The starting design is a nanobody modelled against a largely helical patch of a putative adenylate kinase.

Target: MTGIRIAVTGTPGVGKTTFCERFKWSKISVQELAEQHGCIDEVDEDGVAPIDVDALSQEINWPEGDYWLIDGHLSHLLPVDAAIVIRCKPSALQRRLESRGYSAQKINENVECELIGSIVAECLDLPFLELDSADGLESMIASAEAWITDGFKPQRPSEPIDWIHEIHGED

Starting nanobody: EVQLVESGGGLVQPGRSLTLSCAASGSITDLNVMGWYRQAPGKQRELVAAIIGRRPIYADSVKGRFTISRDNAKNSIYLQMNSLRPEDTALYYCARFTVRNGPHIYWGQGTQVTVSS

This is the structural model for those sequences.
Amino acid sequence: MTGIRIAVTGTPGVGKTTFCERFKWSKISVQELAEQHGCIDEVDEDGVAPIDVDALSQEINWPEGDYWLIDGHLSHLLPVDAAIVIRCKPSALQRRLESRGYSAQKINENVECELIGSIVAECLDLPFLELDSADGLESMIASAEAWITDGFKPQRPSEPIDWIHEIHGED
Amino acid sequence: EVQLVESGGGLVQPGRSLTLSCAASGSITDLNVMGWYRQAPGKQRELVAAIIGRRPIYADSVKGRFTISRDNAKNSIYLQMNSLRPEDTALYYCARFTVRNGPHIYWGQGTQVTVSS
């Protein structure tokens, strides 16, 4: 194998970029890759230029190097070798998104998608590792390094992170 | 535009069963995550069940009584509700979750389930 590409993904606000900076690997964002490949759709009514992730996945020319982290909540949809999914307790995610000034509607959509595990659902055909942002960066990095050193084993969590019990106030 | 159409609601006596259906239509590229929410009068909308690929998850209040299932050929999910109780009375909404253009939830209009004597 000539190189390894690991998606670092998760709901917006979970801390993907901070995690990637700690690893000391080369990193590139999905946004940067999309710009380099001309896979940005027209600006919509909200002033956002969406990424055409399907076109990008078909056209992508990976940067040179042995090991890359691909940073972004769409990174796991690219032809990567494995995914690290950063998870965030919904209540903590809500507080983070409020501090970023997201609208109430946007906060609700992000928090519900994290609650249900929408991004994890898109990783089921990859080796993936779930990391709880509450464990702290040092612990998360150590877990990721061990998982990578073991050849992405286990390839899928036997006990996936499940936030559903937060609905009932059990935390 | 994605459209979700719920059906199967109605008035039933405690202990009886109902099956809710939700069909998704329109230009849909990914139906991997779908689910059911409910909202009782004066309460917040709450998750009832979701299906992620083929894996179901359930709120604790409905485990063992409700079953979610999927028919991919019809772009549909179903909720079999057994042993219905008055506290299951609510407006039930179908939901589809997507992240491709940022996290977003598509909601149906809802179907009423009323459990009373």

Numbering runs sequentially along each chain, not by an antibody scheme. The nanobody's Val33, Leu47, Ala50, Ile57 and Phe97 surround target Ile116, while its CDR3 loop reaches the target's acidic Asp54, Glu109 and Glu112. All structures and binding changes here are computed, with nothing measured at the bench. Each mutant is built on and compared with the incumbent, the best design so far.

What does Val33→Trp/Ile57→Val/Ala59→Gln/Phe97→Arg do to the nanobody? Val33, Ile57 and Phe97 share target Ile116; Ile57 also meets target Ile164, Phe97 covers target Glu112 and Cys113, and Ala59 grazes target Ile164 and His168. The mutant ranks worse and cannot be placed reliably. Bulk and charge may disrupt the hydrophobic cluster, but no single replacement can be blamed.

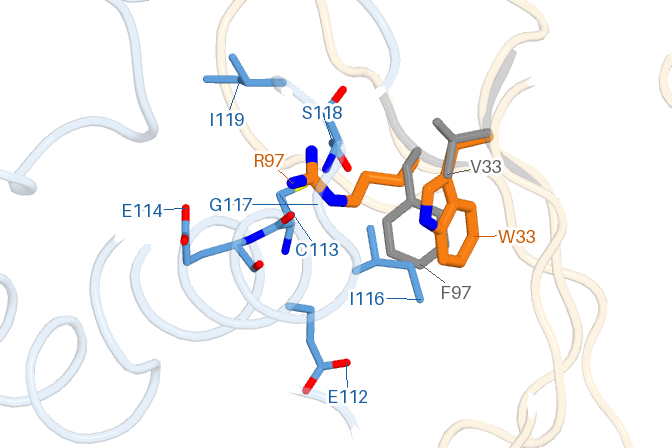
Phe97→Arg and Val33→Trp are laid onto the incumbent's pose near target Glu112, Cys113 and Ile116, with old side chains gray, new ones orange and target residues blue. Throughout, dashed lines are the polar contacts of just the one model drawn; the text counts only contacts that most of the models share.

How does Val33→Leu fare, in CDR1 against target Ile116? Predicted affinity hardly moves, and the incumbent stays. Leucine meets target Ser118 and Ala121 instead, perhaps offsetting the loss of binder Asn32's hydrogen bond and binder Ala50's contact with Ile116.

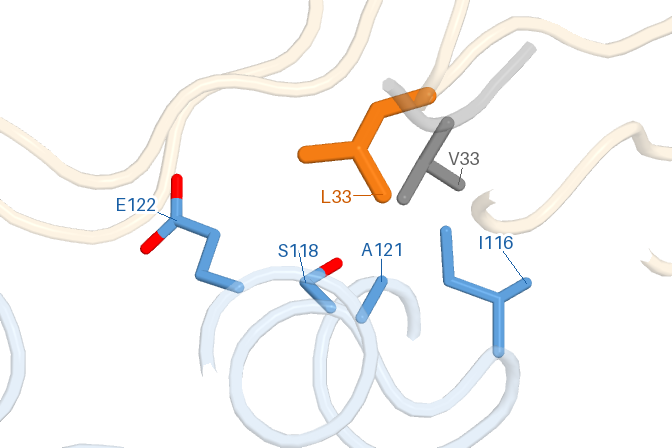
Val33→Leu is shown with target Ile116, Ser118 and Ala121.

What about Arg100→Ile, where the CDR3 arginine forms a salt bridge with target Asp54 and leans on target Leu77? This is predicted to weaken binding. No dependable pose emerges, plausibly because isoleucine cannot supply the charge pair that anchors the loop.

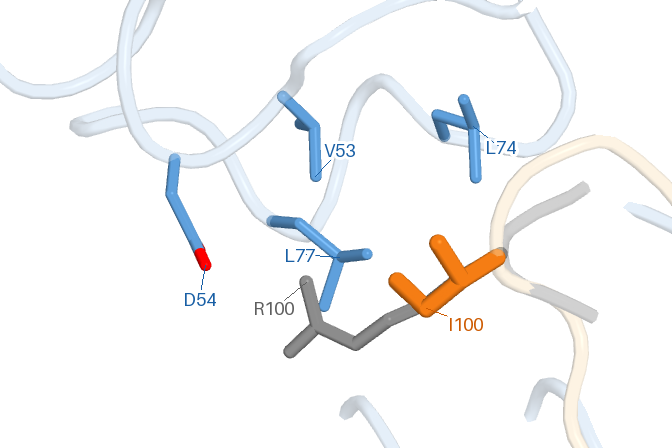
Arg100→Ile appears beside target Asp54 and Leu77.

What follows from Asn32→Asp/Val33→Thr/Arg100→Phe/Ile105→Met? On the target, Asn32 hydrogen-bonds to the Ala121 backbone, Val33 touches Ile116, Arg100 engages Asp54 and Leu77, and Ile105 rests against Glu109 and Glu112. Predicted affinity falls sharply, and the pose is uncertain. Losing the salt bridge probably contributes, though the replacements are not separated here.

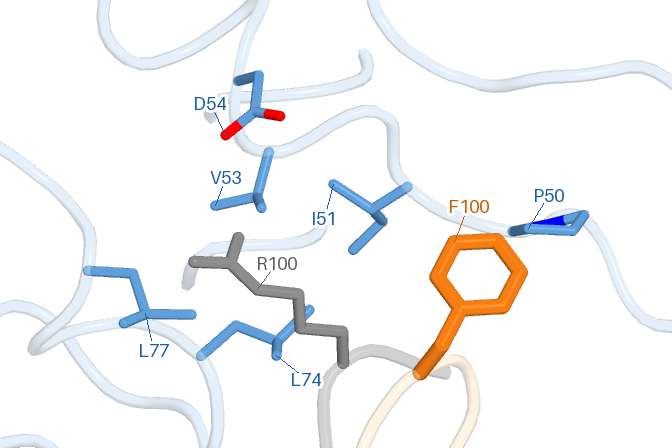
Arg100→Phe is drawn among target Pro50, Asp54, Leu74 and Leu77.

How does the interface take Val33→Leu/Ala50→Leu/Ile52→Glu/Phe97→Met? Val33, Ala50 and Phe97 all contact target Ile116, and Ile52 in CDR2 lies against target Ala121. The combination is expected to hurt, and it yields no trustworthy pose. Since Val33→Leu alone is neutral, crowding at position 50 or an acid beside a nonpolar surface are likelier suspects.

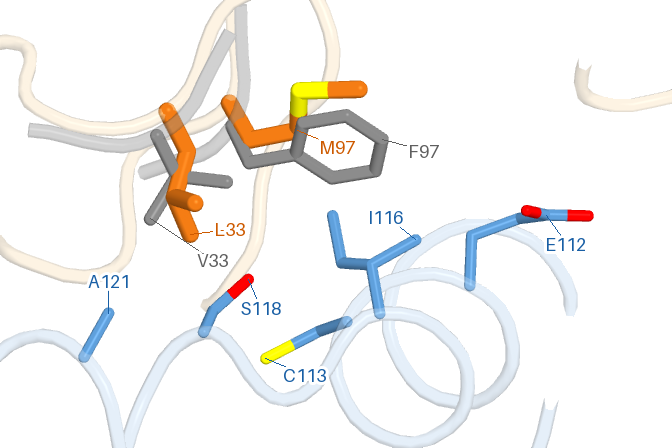
Phe97→Met and Val33→Leu are shown around target Cys113, Ile116 and Ala121.

Does Tyr58→Phe matter, at a CDR2 position that only brushes target Ile164? The ranking is essentially unchanged, so tyrosine stays. Phenylalanine makes the same faint contact, suggesting that the hydroxyl adds little.

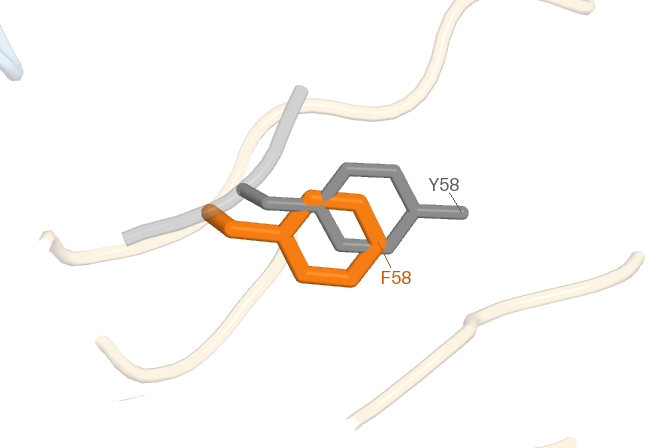
Tyr58→Phe is shown with no target residue near enough to draw.

What happens with Phe97→Asn, which removes the CDR3 ring lying across target Glu112, Cys113 and Ile116? The mutant ranks level with the incumbent and is not kept. Asparagine retains Cys113 and Ile116, while binder Leu31 gains target Leu124 and Asp125, and binder Glu46 gains target His168. These contacts may compensate for the smaller side chain.

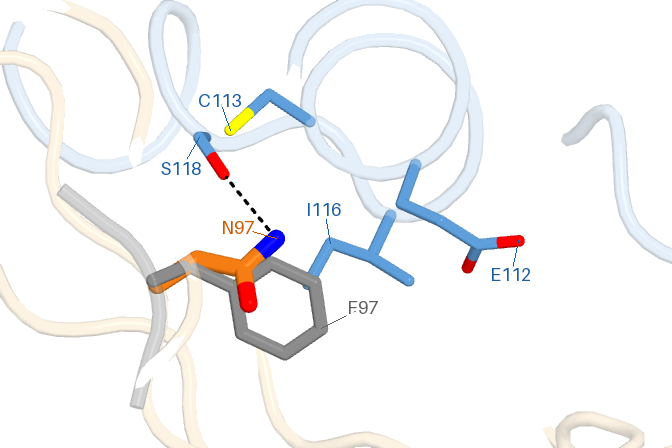
Phe97→Asn appears with target Glu112, Cys113 and Ile116.

Where does Asn32→Asp/Val33→Ile/Asn101→Gly/His104→Ser land? On the target, Asn32 bonds to the Ala121 backbone, Val33 meets Ile116, Asn101 skims Pro50, and His104 hydrogen-bonds to Glu109. Predicted binding is about the same, leaving the incumbent in place. Asp32 has no steady partner, Ile33 meets target Ser118, and Gly101 and Ser104 make only glancing contacts. Neither hydrogen bond seems essential.

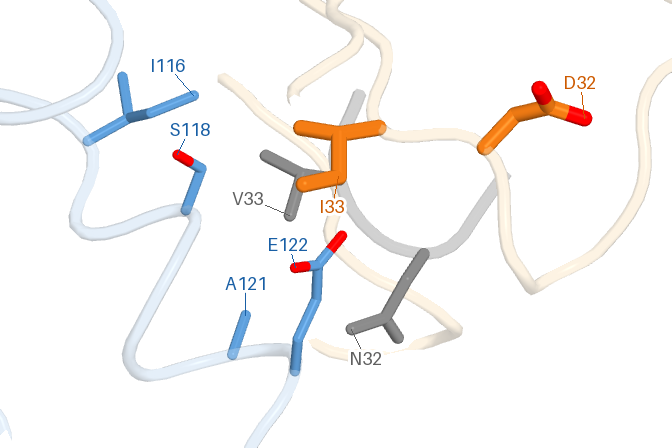
Val33→Ile and Asn32→Asp are drawn near target Ser118, Ala121 and Glu122.

What does Arg100→Phe do by itself, at the contact with target Asp54 and Leu77? Predicted affinity falls, with no convincing placement of the nanobody. Aliphatic and aromatic replacements both fare poorly here, which suggests that hydrophobic contact cannot substitute for the salt bridge.

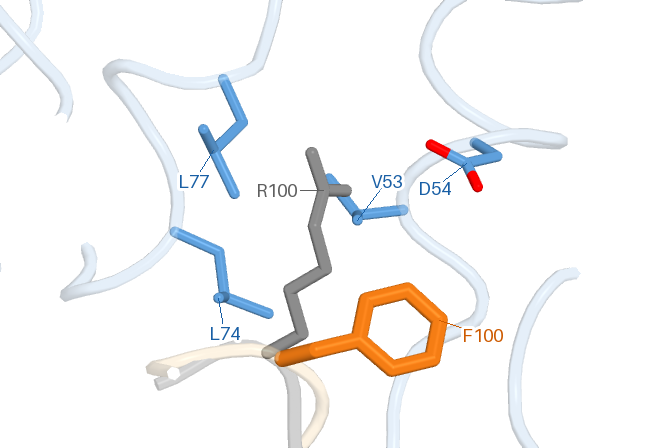
Arg100→Phe is shown beside target Val53, Asp54 and Leu77.

How does Ile52→Ala/Phe97→His/Thr98→Val/Asn101→Tyr compare? Ile52 touches target Ala121, Phe97 spans target Glu112, Cys113 and Ile116, and Thr98 and Asn101 graze target Cys113 and Pro50 respectively. It ranks about even and is set aside. Histidine keeps Glu112 and Ile116, and tyrosine settles against Pro50, while Ala52 makes light contact and Val98 nothing steady. Gains and losses may cancel.

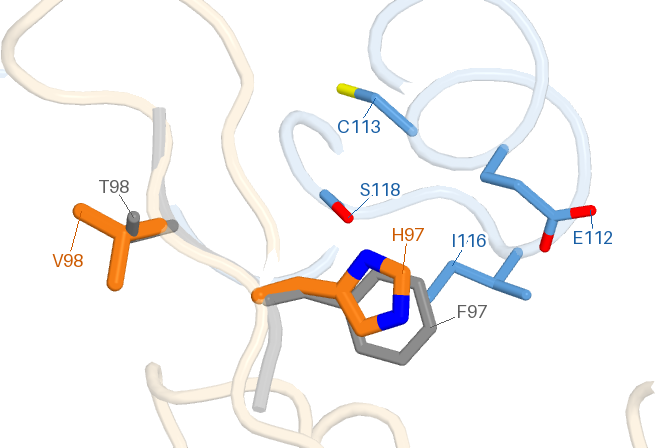
Phe97→His and Thr98→Val appear near target Glu112, Cys113 and Ile116.

What comes of Asp30→Ser, where the CDR1 aspartate sits near the similarly charged target Glu122? Predicted affinity holds steady, and aspartate remains. Serine removes the like-charge pairing but finds no lasting partner, so the repulsion is probably mild.

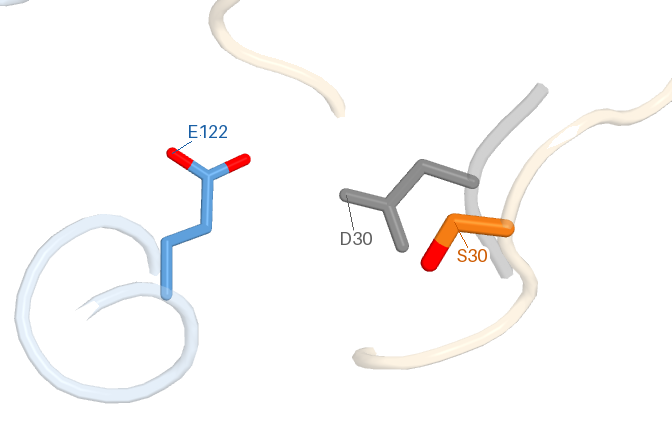
Asp30→Ser is shown with target Glu122.

What is the effect of His104→Arg, where the CDR3 histidine rests on target Glu109 and hydrogen-bonds to it? The mutant ranks far better and becomes the incumbent. Arginine trades Glu109 for a salt bridge with target Asp46, despite the nearby positive charge of target Lys106. Its reach and charge likely explain the gain. Elsewhere, binder Leu47 and Val99 pick up target Leu115 and Glu122, while binder Asn32 and Ala50 lose their contacts.

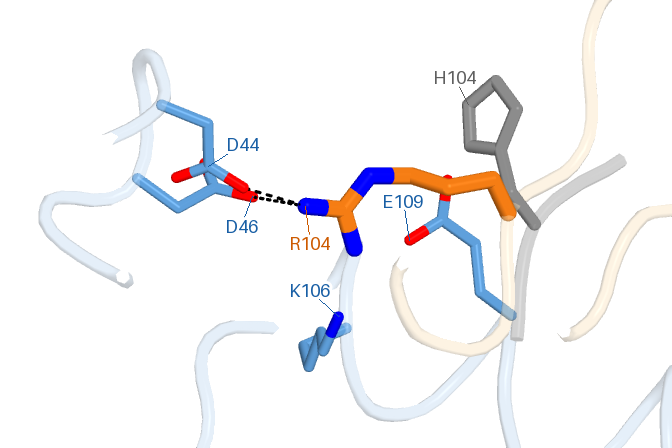
His104→Arg is drawn among target Asp44, Asp46, Lys106 and Glu109.

With Arg104 in place, what does Ile57→Leu change at this CDR2 contact with target Ile164? It is expected to make little difference and is not adopted. Leucine meets the same residue, so either shape appears to fit.

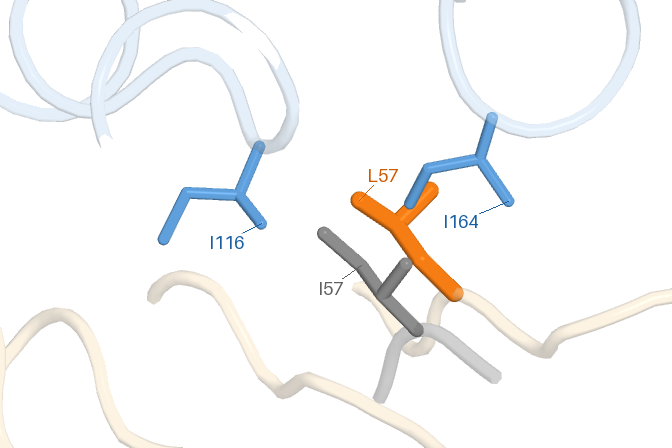
Ile57→Leu appears beside target Ile116 and Ile164.

How does Leu31→Lys/Val33→Ser/Ile52→Ala/Ile57→Leu fare? In the incumbent, Leu31 has no steady partner, Val33 skims target Ile116 and Ser118, Ile52 meets target Ala121, and Ile57 meets target Ile164. Predicted affinity rises, and all four replacements join Arg104 in the new incumbent. Lys31 lies along target Glu122 and forms a salt bridge with target Asp125, Leu57 reaches both Ile116 and Ile164, and Ser33 and Ala52 touch only lightly. Binder Ala50 regains Ile116, and binder Arg55 meets target Pro160. The added charge pair and a closer fit around smaller side chains may both help, but neither is tested alone.

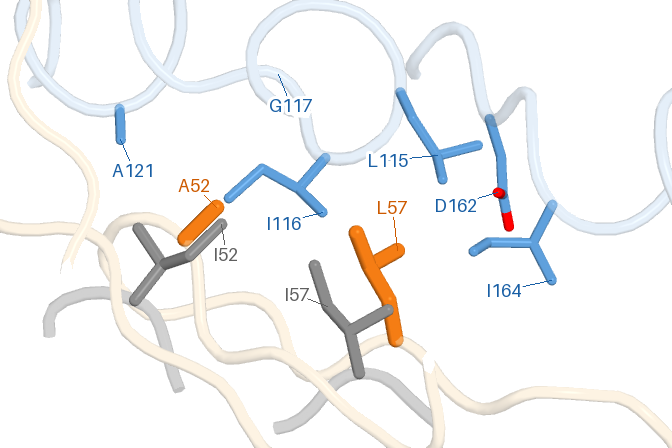
Ile57→Leu and Ile52→Ala are shown with target Ile116, Ala121 and Ile164.

What about Ala50→Phe, where the CDR2 methyl group sits against target Ile116? The mutant ranks worse, so alanine stays. The ring still meets Ile116, but binder Leu47 loses target Leu115, suggesting that the extra bulk displaces neighboring contacts.

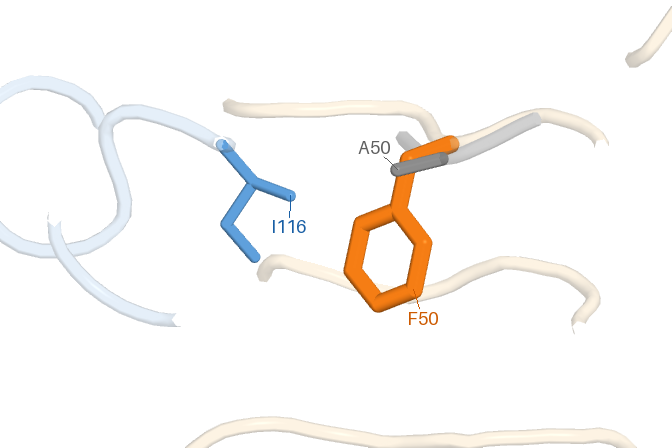
Ala50→Phe is drawn next to target Ile116.

The best design overall carries Leu31→Lys/Val33→Ser/Ile52→Ala/Ile57→Leu/His104→Arg. It ranks far better than the start, and its interface is predicted with confidence.

Its sequence: EVQLVESGGGLVQPGRSLTLSCAASGSITDKNSMGWYRQAPGKQRELVAAIAGRRPLYADSVKGRFTISRDNAKNSIYLQMNSLRPEDTALYYCARFTVRNGPRIYWGQGTQVTVSS

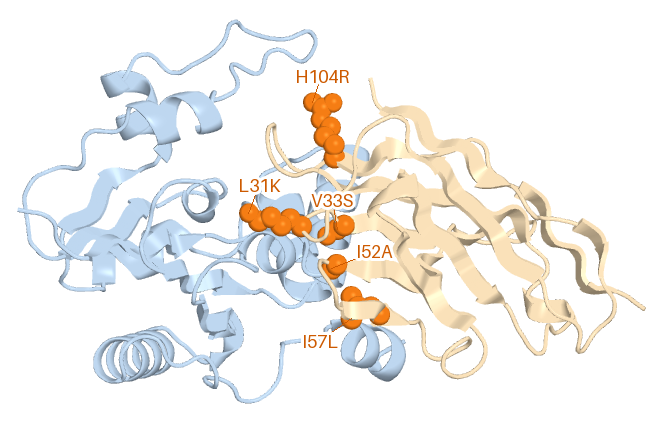
The whole complex shows the target in pale blue and the nanobody in pale orange, with side chains that differ from the start as orange spheres.

Against this target, the predictions favor a hydrophobic center bordered by positive charges. Binder Leu47, Ala50, Leu57 and Phe97 cover the surface around target Ile116 and Ile164, with a small side chain preferred at 50 and some latitude at 57 and 97. Binder Tyr37 and Asp60 hydrogen-bond to target Glu112 and His165, while Val99, Pro103 and Ile105 add nonpolar contacts from CDR3.

At the rim, the predictions favor long basic side chains: Arg100 facing target Asp54, Lys31 facing target Asp125 (in company with small residues at 33 and 52), and Arg104. That arginine gives the clearest single gain, although its bridge to target Asp46 is not among the best design's modelled contacts, so its role remains uncertain. They disfavor hydrophobic replacements at 100, bulk at 50, and combinations that bring both larger and charged side chains into the cluster around target Ile116.